An exposed β-strand poses a two-part chemical problem. Its backbone amides and carbonyls need hydrogen-bond partners to replace water, while the side chains on either face need a complementary surface. The site considered here, on acyl-CoA thioester hydrolase, offered such a strand, flanked by loops and a helix. All the structures and binding effects described were computed, and none was measured.

The target sequence was: MDEDPRGEITIQALAMPADTNANGDIFGGWLVSQMDLAAGILAKKISKGRAVTVAINSMSFLRPVHVGDLISCHVKLLKIGNTSMDIAVEVWTENLATGNKSCVTKGTFIFVAIDENGKSRKIQRQE

The starting minibinder, 68 residues long, was: RIRPVRMNATFRNVESMRVFRRGDEIWLRVRTPEGIFSFHLPESKVVSMRAWQRGDKVFLNLTFLFRR

Co-folded model of the target and the binder:
Amino acid sequence: MDEDPRGEITIQALAMPADTNANGDIFGGWLVSQMDLAAGILAKKISKGRAVTVAINSMSFLRPVHVGDLISCHVKLLKIGNTSMDIAVEVWTENLATGNKSCVTKGTFIFVAIDENGKSRKIQRQE
Amino acid sequence: RIRPVRMNATFRNVESMRVFRRGDEIWLRVRTPEGIFSFHLPESKVVSMRAWQRGDKVFLNLTFLFRR
């Protein structure tokens, strides 16, 4: 039975030279920003409006990403509160020559739904 | 609008960790047997960094400005 990424795929990106440091390593900041973007898409869908990141917890950096890697961000809602959403993000790479996949980074992104003034907003739910 | 976003990060089997400044940029480099992780935060400042080890895990707490 194959290991599969947890969560719905939201973003795929090819790591490009412009995303690297002088030694060709992909910036960890770029990777975190991709994860934030992916989680934000889900947060906006759940809250039906604006949402902002307030915390990034439990980040695990397992392998670096290199130029030419195809990354995939997978997101899953872990918990929903009155104004907040805990969203798990896993980043997987695929070696395009072999098809080998591995999880390189994962973390939990905490979003808060906000109104037009940047104040927290209750998330509409159905029971 | 400009509120720090706290990031808590784990690295496994850390061989070395370095923080250095180049101009207004803060670089974090973490070396592991799996490779090197580099963080370049050109639009943010690291206002605090603390690392500690428990078992084979290194925990890293960063506070930085995050813009959306």

In the starting model, the binder's first strand paired with the target backbone at Ile56, Met59 and Phe61. Its fourth strand lay against target Gly28 and the stretch from Phe61 to Pro64, and its sixth reached target Asp36 and Thr53. Every mutation was made in the binder, and each design was built from and compared with the best so far, the working design.

The first design carried p.Phe11Leu, at a first-strand position whose ring rested on target Phe61. This was predicted to be strongly beneficial, and it became the working design. Leu11 still met target Phe61, and binder Arg6 gained a backbone hydrogen bond to target Val54, although a few contacts, including the salt bridge from binder Arg68 to target Asp36, were lost. The smaller hydrophobic side chain may have let the whole strand settle more evenly.

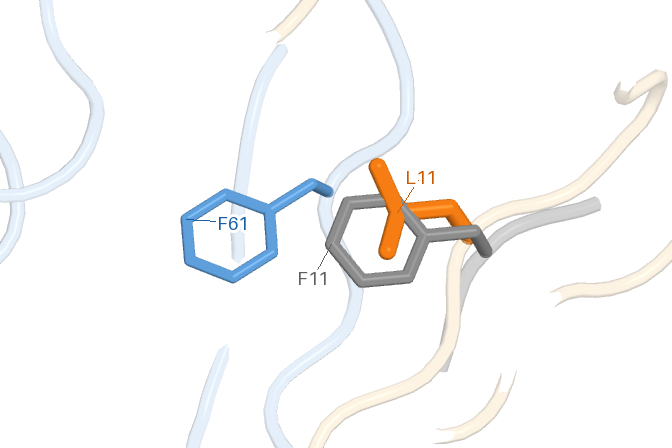
The p.Phe11Leu site is shown beside target Phe61, with the old side chain gray, the new one orange and the target blue. In every panel, a dashed line is a polar contact in that particular model; the discussion ignores those that don't recur across predictions.

Next came p.Arg6Ile with p.Met7Leu. Arg6 had paired through its backbone with target Val54 and Ile56, and Met7 had leaned on that same Ile56. The design was predicted to bind much more weakly and was set aside. Leu7 touched target Ile56 and Met59, but Ile6 lacked the bond to target Val54. A β-branched residue at position 6 may have disturbed the pairing, though this design did not separate the two mutations.

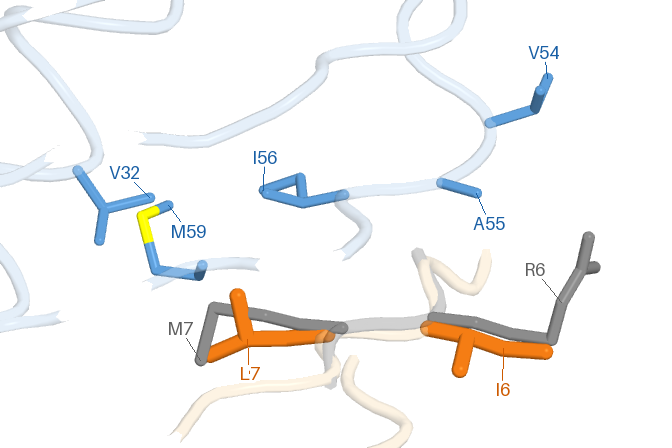
Mutations p.Arg6Ile and p.Met7Leu appear with target Val32, Val54, Ala55, Ile56 and Met59.

The pair p.Phe39Leu and p.Phe66Arg replaced two rings, the first lying against target Gly28 and Phe61, the second against target Asp36. The combination was computed to be unfavorable and was not kept. Arg66 formed a salt bridge with target Asp36, while Leu39 reached target Gly28 but no longer Phe61. Lost packing may have outweighed the new charge pair in this setting.

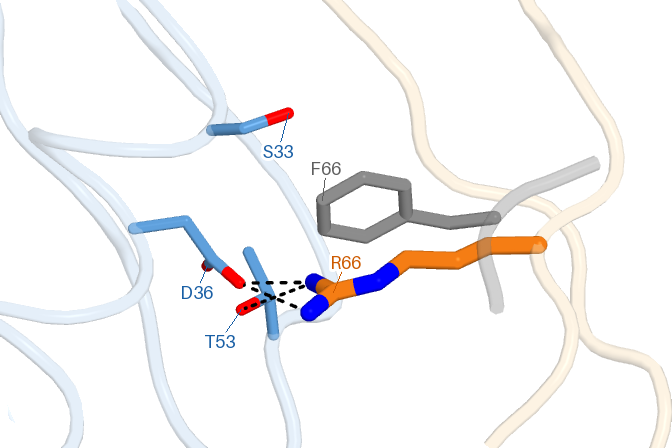
The p.Phe66Arg site appears with target Ser33, Asp36 and Thr53.

In the middle of the first strand, p.Ala9Trp was combined with p.Thr10Ala. Ala9 had nestled against target Met59 and Phe61, and Thr10 had hydrogen-bonded to their backbone. This design underperformed badly in silico and was dropped. The binder could not be placed reliably, so no new contacts could be read. Plausibly an indole was too large for the space a methyl group had filled, although losing threonine, a good strand former, could also have mattered.

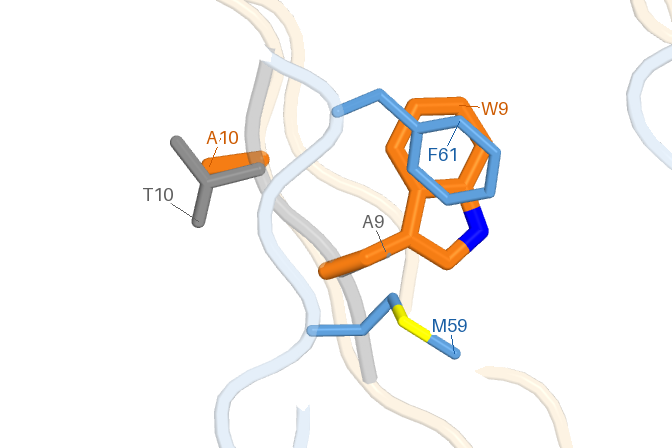
Mutations p.Ala9Trp and p.Thr10Ala are drawn with target Met59 and Phe61.

Another design joined p.Asn8Met to p.Trp27Tyr. Besides pairing with the target strand, Asn8 had hydrogen-bonded to target Asn57 and the backbone of Ser58; Trp27 had no consistent partner. The pair was predicted to be deleterious, and the working design stood. Met8 maintained backbone pairing but gave up target Asn57, and binder Arg6 lost its bond to target Val54. Removing the polar amide may have loosened the strand, but a contribution from Tyr27, which made no lasting contact, could not be excluded.

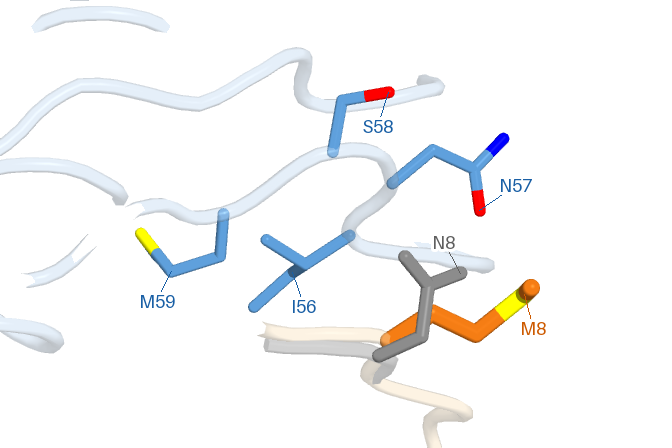
The p.Asn8Met site is shown along target Ile56, Asn57, Ser58 and Met59.

Then p.Val5Gln was tried with p.Arg12Leu. Val5 had sat among target Thr53, Ala55 and Ile56, whereas Arg12 had only grazed target Phe61 and Leu62. The result was computed to be highly unfavorable, and neither mutation was retained. No trustworthy arrangement of the complex emerged. One possible reason was the cost of burying a longer, polar side chain where a compact hydrophobic one had fitted.

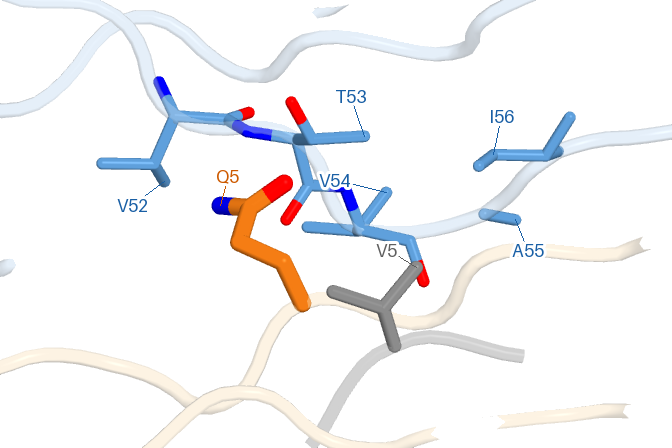
The p.Val5Gln variant is laid onto the earlier design's pose, beside target residues Val52 through Ile56.

The following design carried p.Phe37Met and p.Arg68His. Phe37 had covered target Phe61, Arg63 and Pro64, while Arg68 had no stable contact in the working design. The new sequence outperformed its parent in silico, and both mutations were carried forward. His68 lay against target Val52 and Thr53 and hydrogen-bonded to the latter's backbone. Met37 held only target Pro64, but binder Arg12 gained a backbone bond to target Phe61. The benefit may have come from anchoring the binder's end, extending the strand pairing, or both.

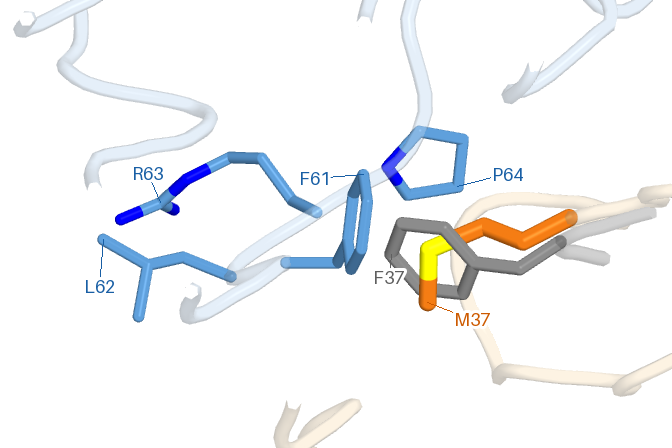
The p.Phe37Met site appears with target Phe61, Leu62, Arg63 and Pro64.

On that background, p.Ala9Ile was paired with p.Asn13Arg. Ala9 still faced target Met59 and Phe61, and Asn13, in a loop, brushed target Leu62. Binding was predicted to be far weaker, so the pair was discarded. Ile9 kept the same neighbors and Arg13 found no regular partner, while contacts elsewhere with target Asp25, Phe27 and Arg63 disappeared. Extra bulk at position 9 may have pushed the surrounding surfaces apart.

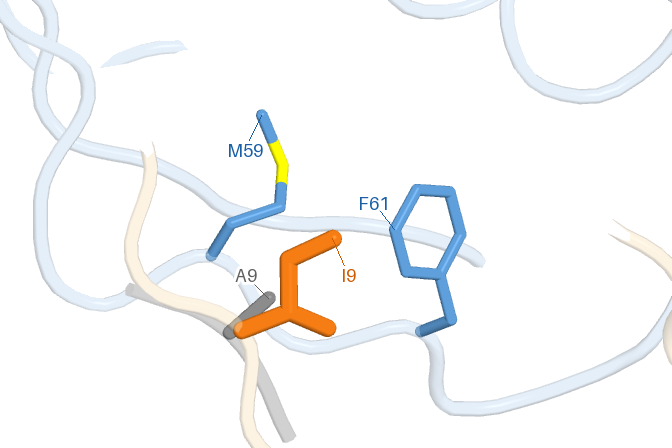
The p.Ala9Ile site is drawn with target Met59 and Phe61.

Mutation p.Ala9Phe changed that same alanine, this time alongside p.His68Trp, which replaced the histidine on target Val52 and Thr53. Together they were predicted to be strongly deleterious and were left behind. Phe9 still touched target Met59 and Phe61, but binder Arg12 lost its backbone bond. Trp68 met target Val52 and Ile114 and let go of Thr53. Either mutation could have been costly, yet all three designs that enlarged Ala9 had fared poorly, suggesting little room there.

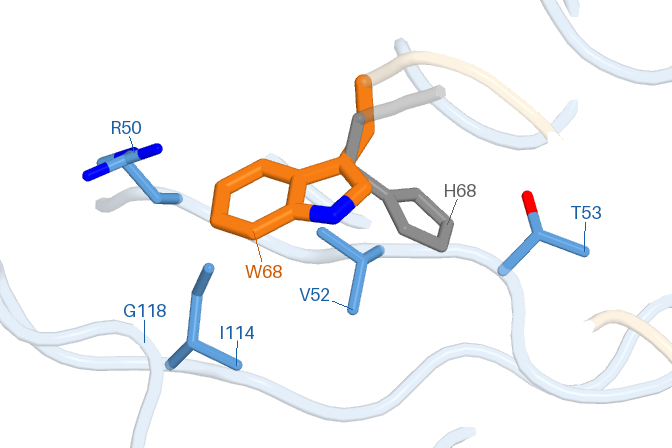
The p.His68Trp site is shown among target Arg50, Val52, Thr53, Ile114 and Gly118.

The next pairing was p.Arg12Phe with p.Phe66Lys. Arg12 had bonded to the backbone of target Phe61 and touched Leu62, and Phe66 had abutted target Asp36. This design was predicted to bind more tightly and became the working design. Phe12 preserved the backbone bond and spread across target Ser60 and Leu62, while Lys66 formed a salt bridge with target Asp36. A ring beside a leucine and a cation beside a carboxylate both made chemical sense, though neither could be given sole credit.

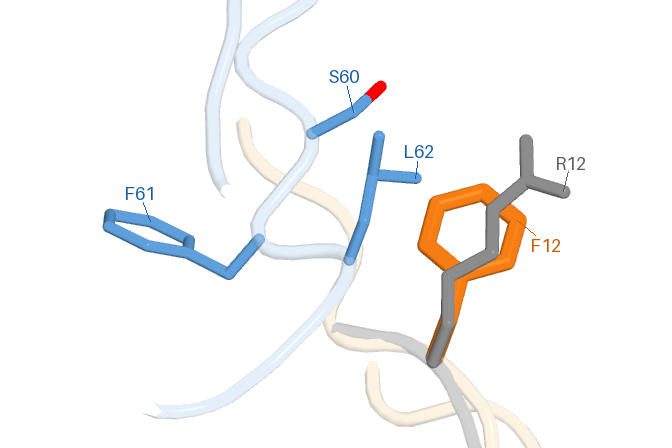
The p.Arg12Phe site appears with target Ser60, Phe61 and Leu62.

A single mutation, p.Arg1Asn, altered the binder's first residue, which had made only glancing contact with target Glu116 and Asn117. It was predicted to be neutral and was not adopted. Asn1 had no persistent partner, suggesting that this position contributed little despite the nearby acid.

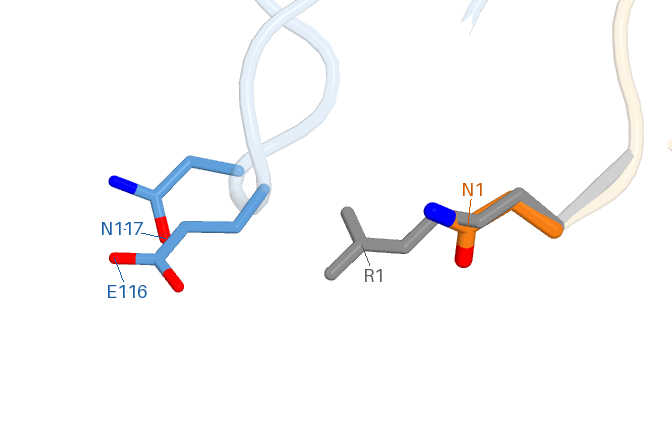
The p.Arg1Asn site is drawn near target Glu116 and Asn117.

With p.Arg6Phe and p.Met7Leu, the changes returned to the arginine paired with target Val54 and Ile56 and the methionine resting on the latter. Predicted binding was essentially unchanged, so the working design stayed. Phe6 kept both backbone bonds and touched target Ala55, and Leu7 again reached target Ile56 and Met59. Since leucine was tolerated here, Ile6 became the likelier cause of the earlier loss, although the backgrounds differed.

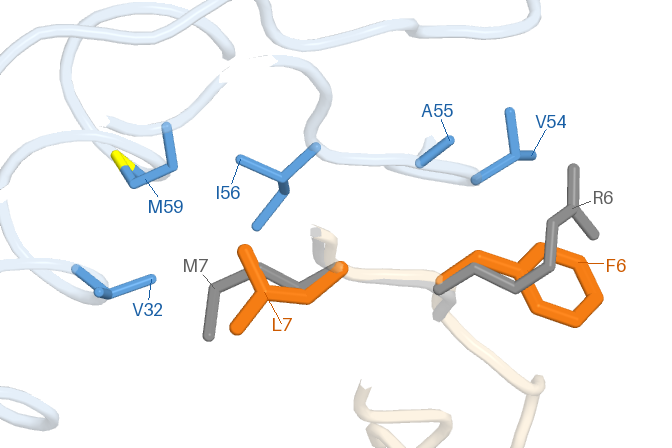
Mutations p.Arg6Phe and p.Met7Leu appear with target Val32, Val54, Ala55, Ile56 and Met59.

Another design combined p.Arg3Lys and p.Phe12Asp. Arg3 had contacted target Val52 and Gly118, hydrogen-bonding to the glycine's backbone, and Phe12 had covered target Ser60 and Leu62. This was computed to be markedly unfavorable and was rejected. Lys3 retained only target Val52; Asp12 kept its backbone bond and target Leu62 but lost Ser60. Both the missing guanidinium and a carboxylate placed against a hydrophobic residue were plausible costs.

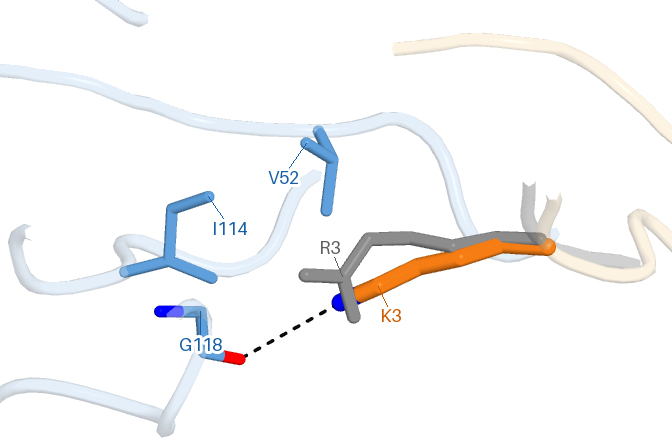
The p.Arg3Lys site is shown with target Val52, Ile114 and Gly118.

Then came p.Thr10Lys and p.Glu34Asp. Thr10 had paired with target Met59 and Phe61, while Glu34, in a loop, had made a salt bridge to target Arg63 and contacts with target Pro64 and His66. The design matched the working design in silico without replacing it. All those interactions survived, probably because position 10 worked through its backbone and the shorter acid could still reach the arginine.

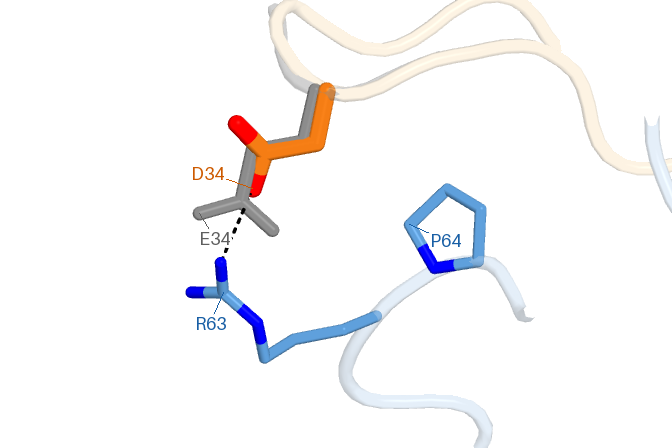
The p.Glu34Asp site appears beside target Arg63 and Pro64.

Mutations p.Gly35Lys and p.His68Leu changed a glycine that skimmed target Asp25 and Pro64 and the histidine seated on target Val52 and Thr53. Much weaker binding was predicted, and neither was kept. Lys35 reached target Gly24, Pro64 and His66, but binder Glu34 lost its bond to that histidine, and Leu68 held only target Val52. The lysine may have crowded the loop, and leucine, like tryptophan before it, may have suffered from leaving target Thr53.

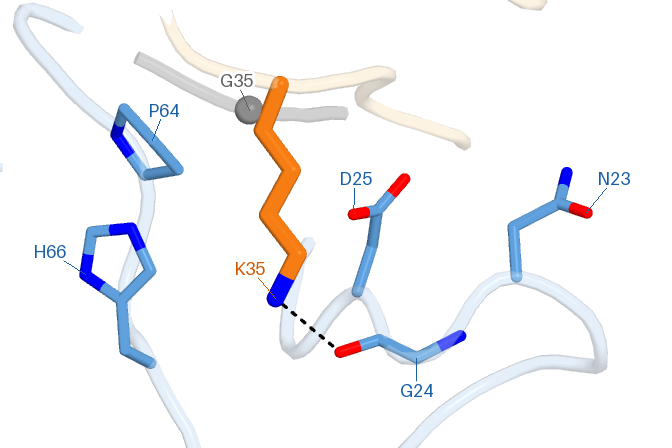
The p.Gly35Lys site is drawn among target Asn23, Gly24, Asp25, Pro64 and His66.

On the fourth strand, p.Ile36Val accompanied p.Phe39Leu. Ile36 had touched and hydrogen-bonded to target Asp25, and Phe39 had spanned target Gly28 and Phe61. The pair was predicted to be neutral, leaving the working design in place. Both smaller residues made only faint contacts, while binder Asn8 regained hydrogen bonds to target Asn57 and Ser58. Those gains may have offset the lost packing.

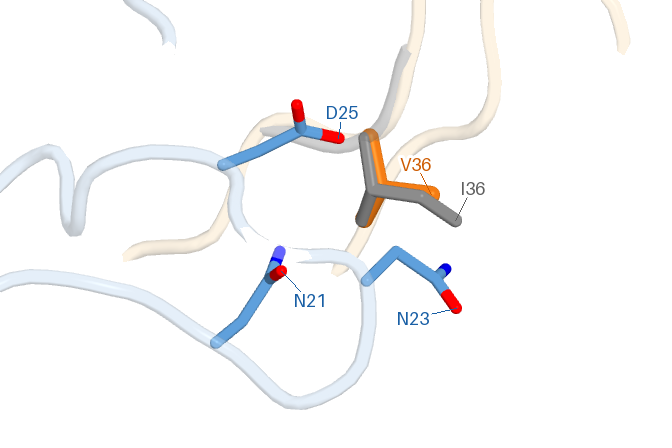
The p.Ile36Val site appears with target Asn21, Asn23 and Asp25.

Mutation p.Phe39Leu was also combined with p.His40Tyr, changing the ring on target Gly28 and Phe61 and the histidine against target Phe27. This design underperformed by a wide margin in silico and was not retained. Leu39 touched only target Gly28, and Tyr40 traded contact with target Phe27 for a backbone bond to Gly29. Because Leu39 had been tolerated beside Val36, the tyrosine or the combination seemed the likelier cause.

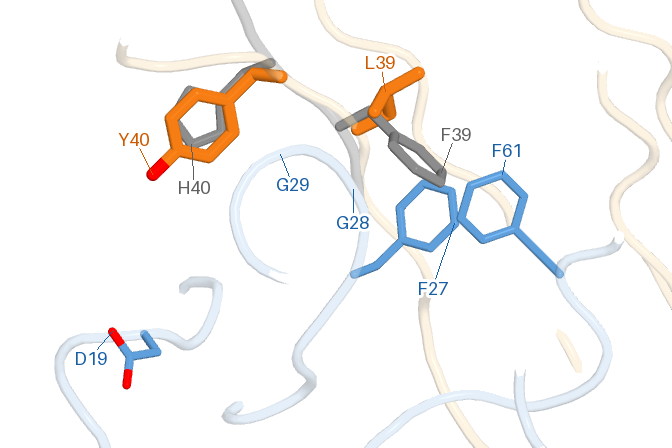
Mutations p.Phe39Leu and p.His40Tyr are shown with target Asp19, Phe27, Gly28, Gly29 and Phe61.

The best design overall carried p.Phe11Leu, p.Arg12Phe, p.Phe37Met, p.Phe66Lys and p.Arg68His. It was predicted to bind far more tightly than the start, with a confidently modelled interface.

Its sequence was: RIRPVRMNATLFNVESMRVFRRGDEIWLRVRTPEGIMSFHLPESKVVSMRAWQRGDKVFLNLTFLKRH

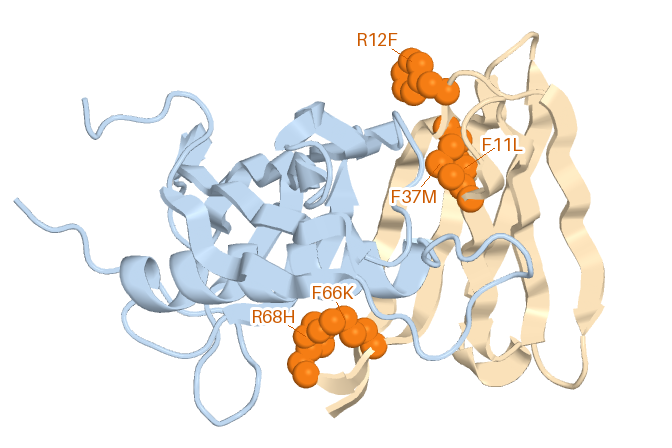
The whole final complex is shown with the target pale blue, the binder pale orange and the side chains that differ from the start as orange spheres.

Taken together, the predictions favored a binder strand whose positions 6, 8, 10 and 12 paired with the target backbone from Val54 to Phe61. Along it, they favored arginine at 3, a compact hydrophobic residue at 5, asparagine at 8, alanine at 9, leucine at 11 and an aromatic ring at 12. Of these preferences, only the leucine was isolated by a single mutation. Around that strand, they favored an acid at binder position 34 facing target Arg63, methionine at 37 by target Pro64, lysine at 66 facing target Asp36, and histidine at 68 against target Val52 and Thr53, with binder Phe39 and His40 the safer choices near target Phe27 and Gly28.

Binder positions 1, 7 and 10 appeared to accept some change. The predictions argued against designs with bulk at 9 or 35, glutamine at 5, isoleucine at 6, an acid at 12, or a residue at 68 that abandoned target Thr53. New contacts alone did not ensure better predicted binding, which seemed to depend on side chains that suited their neighbors while leaving the strand pairing intact.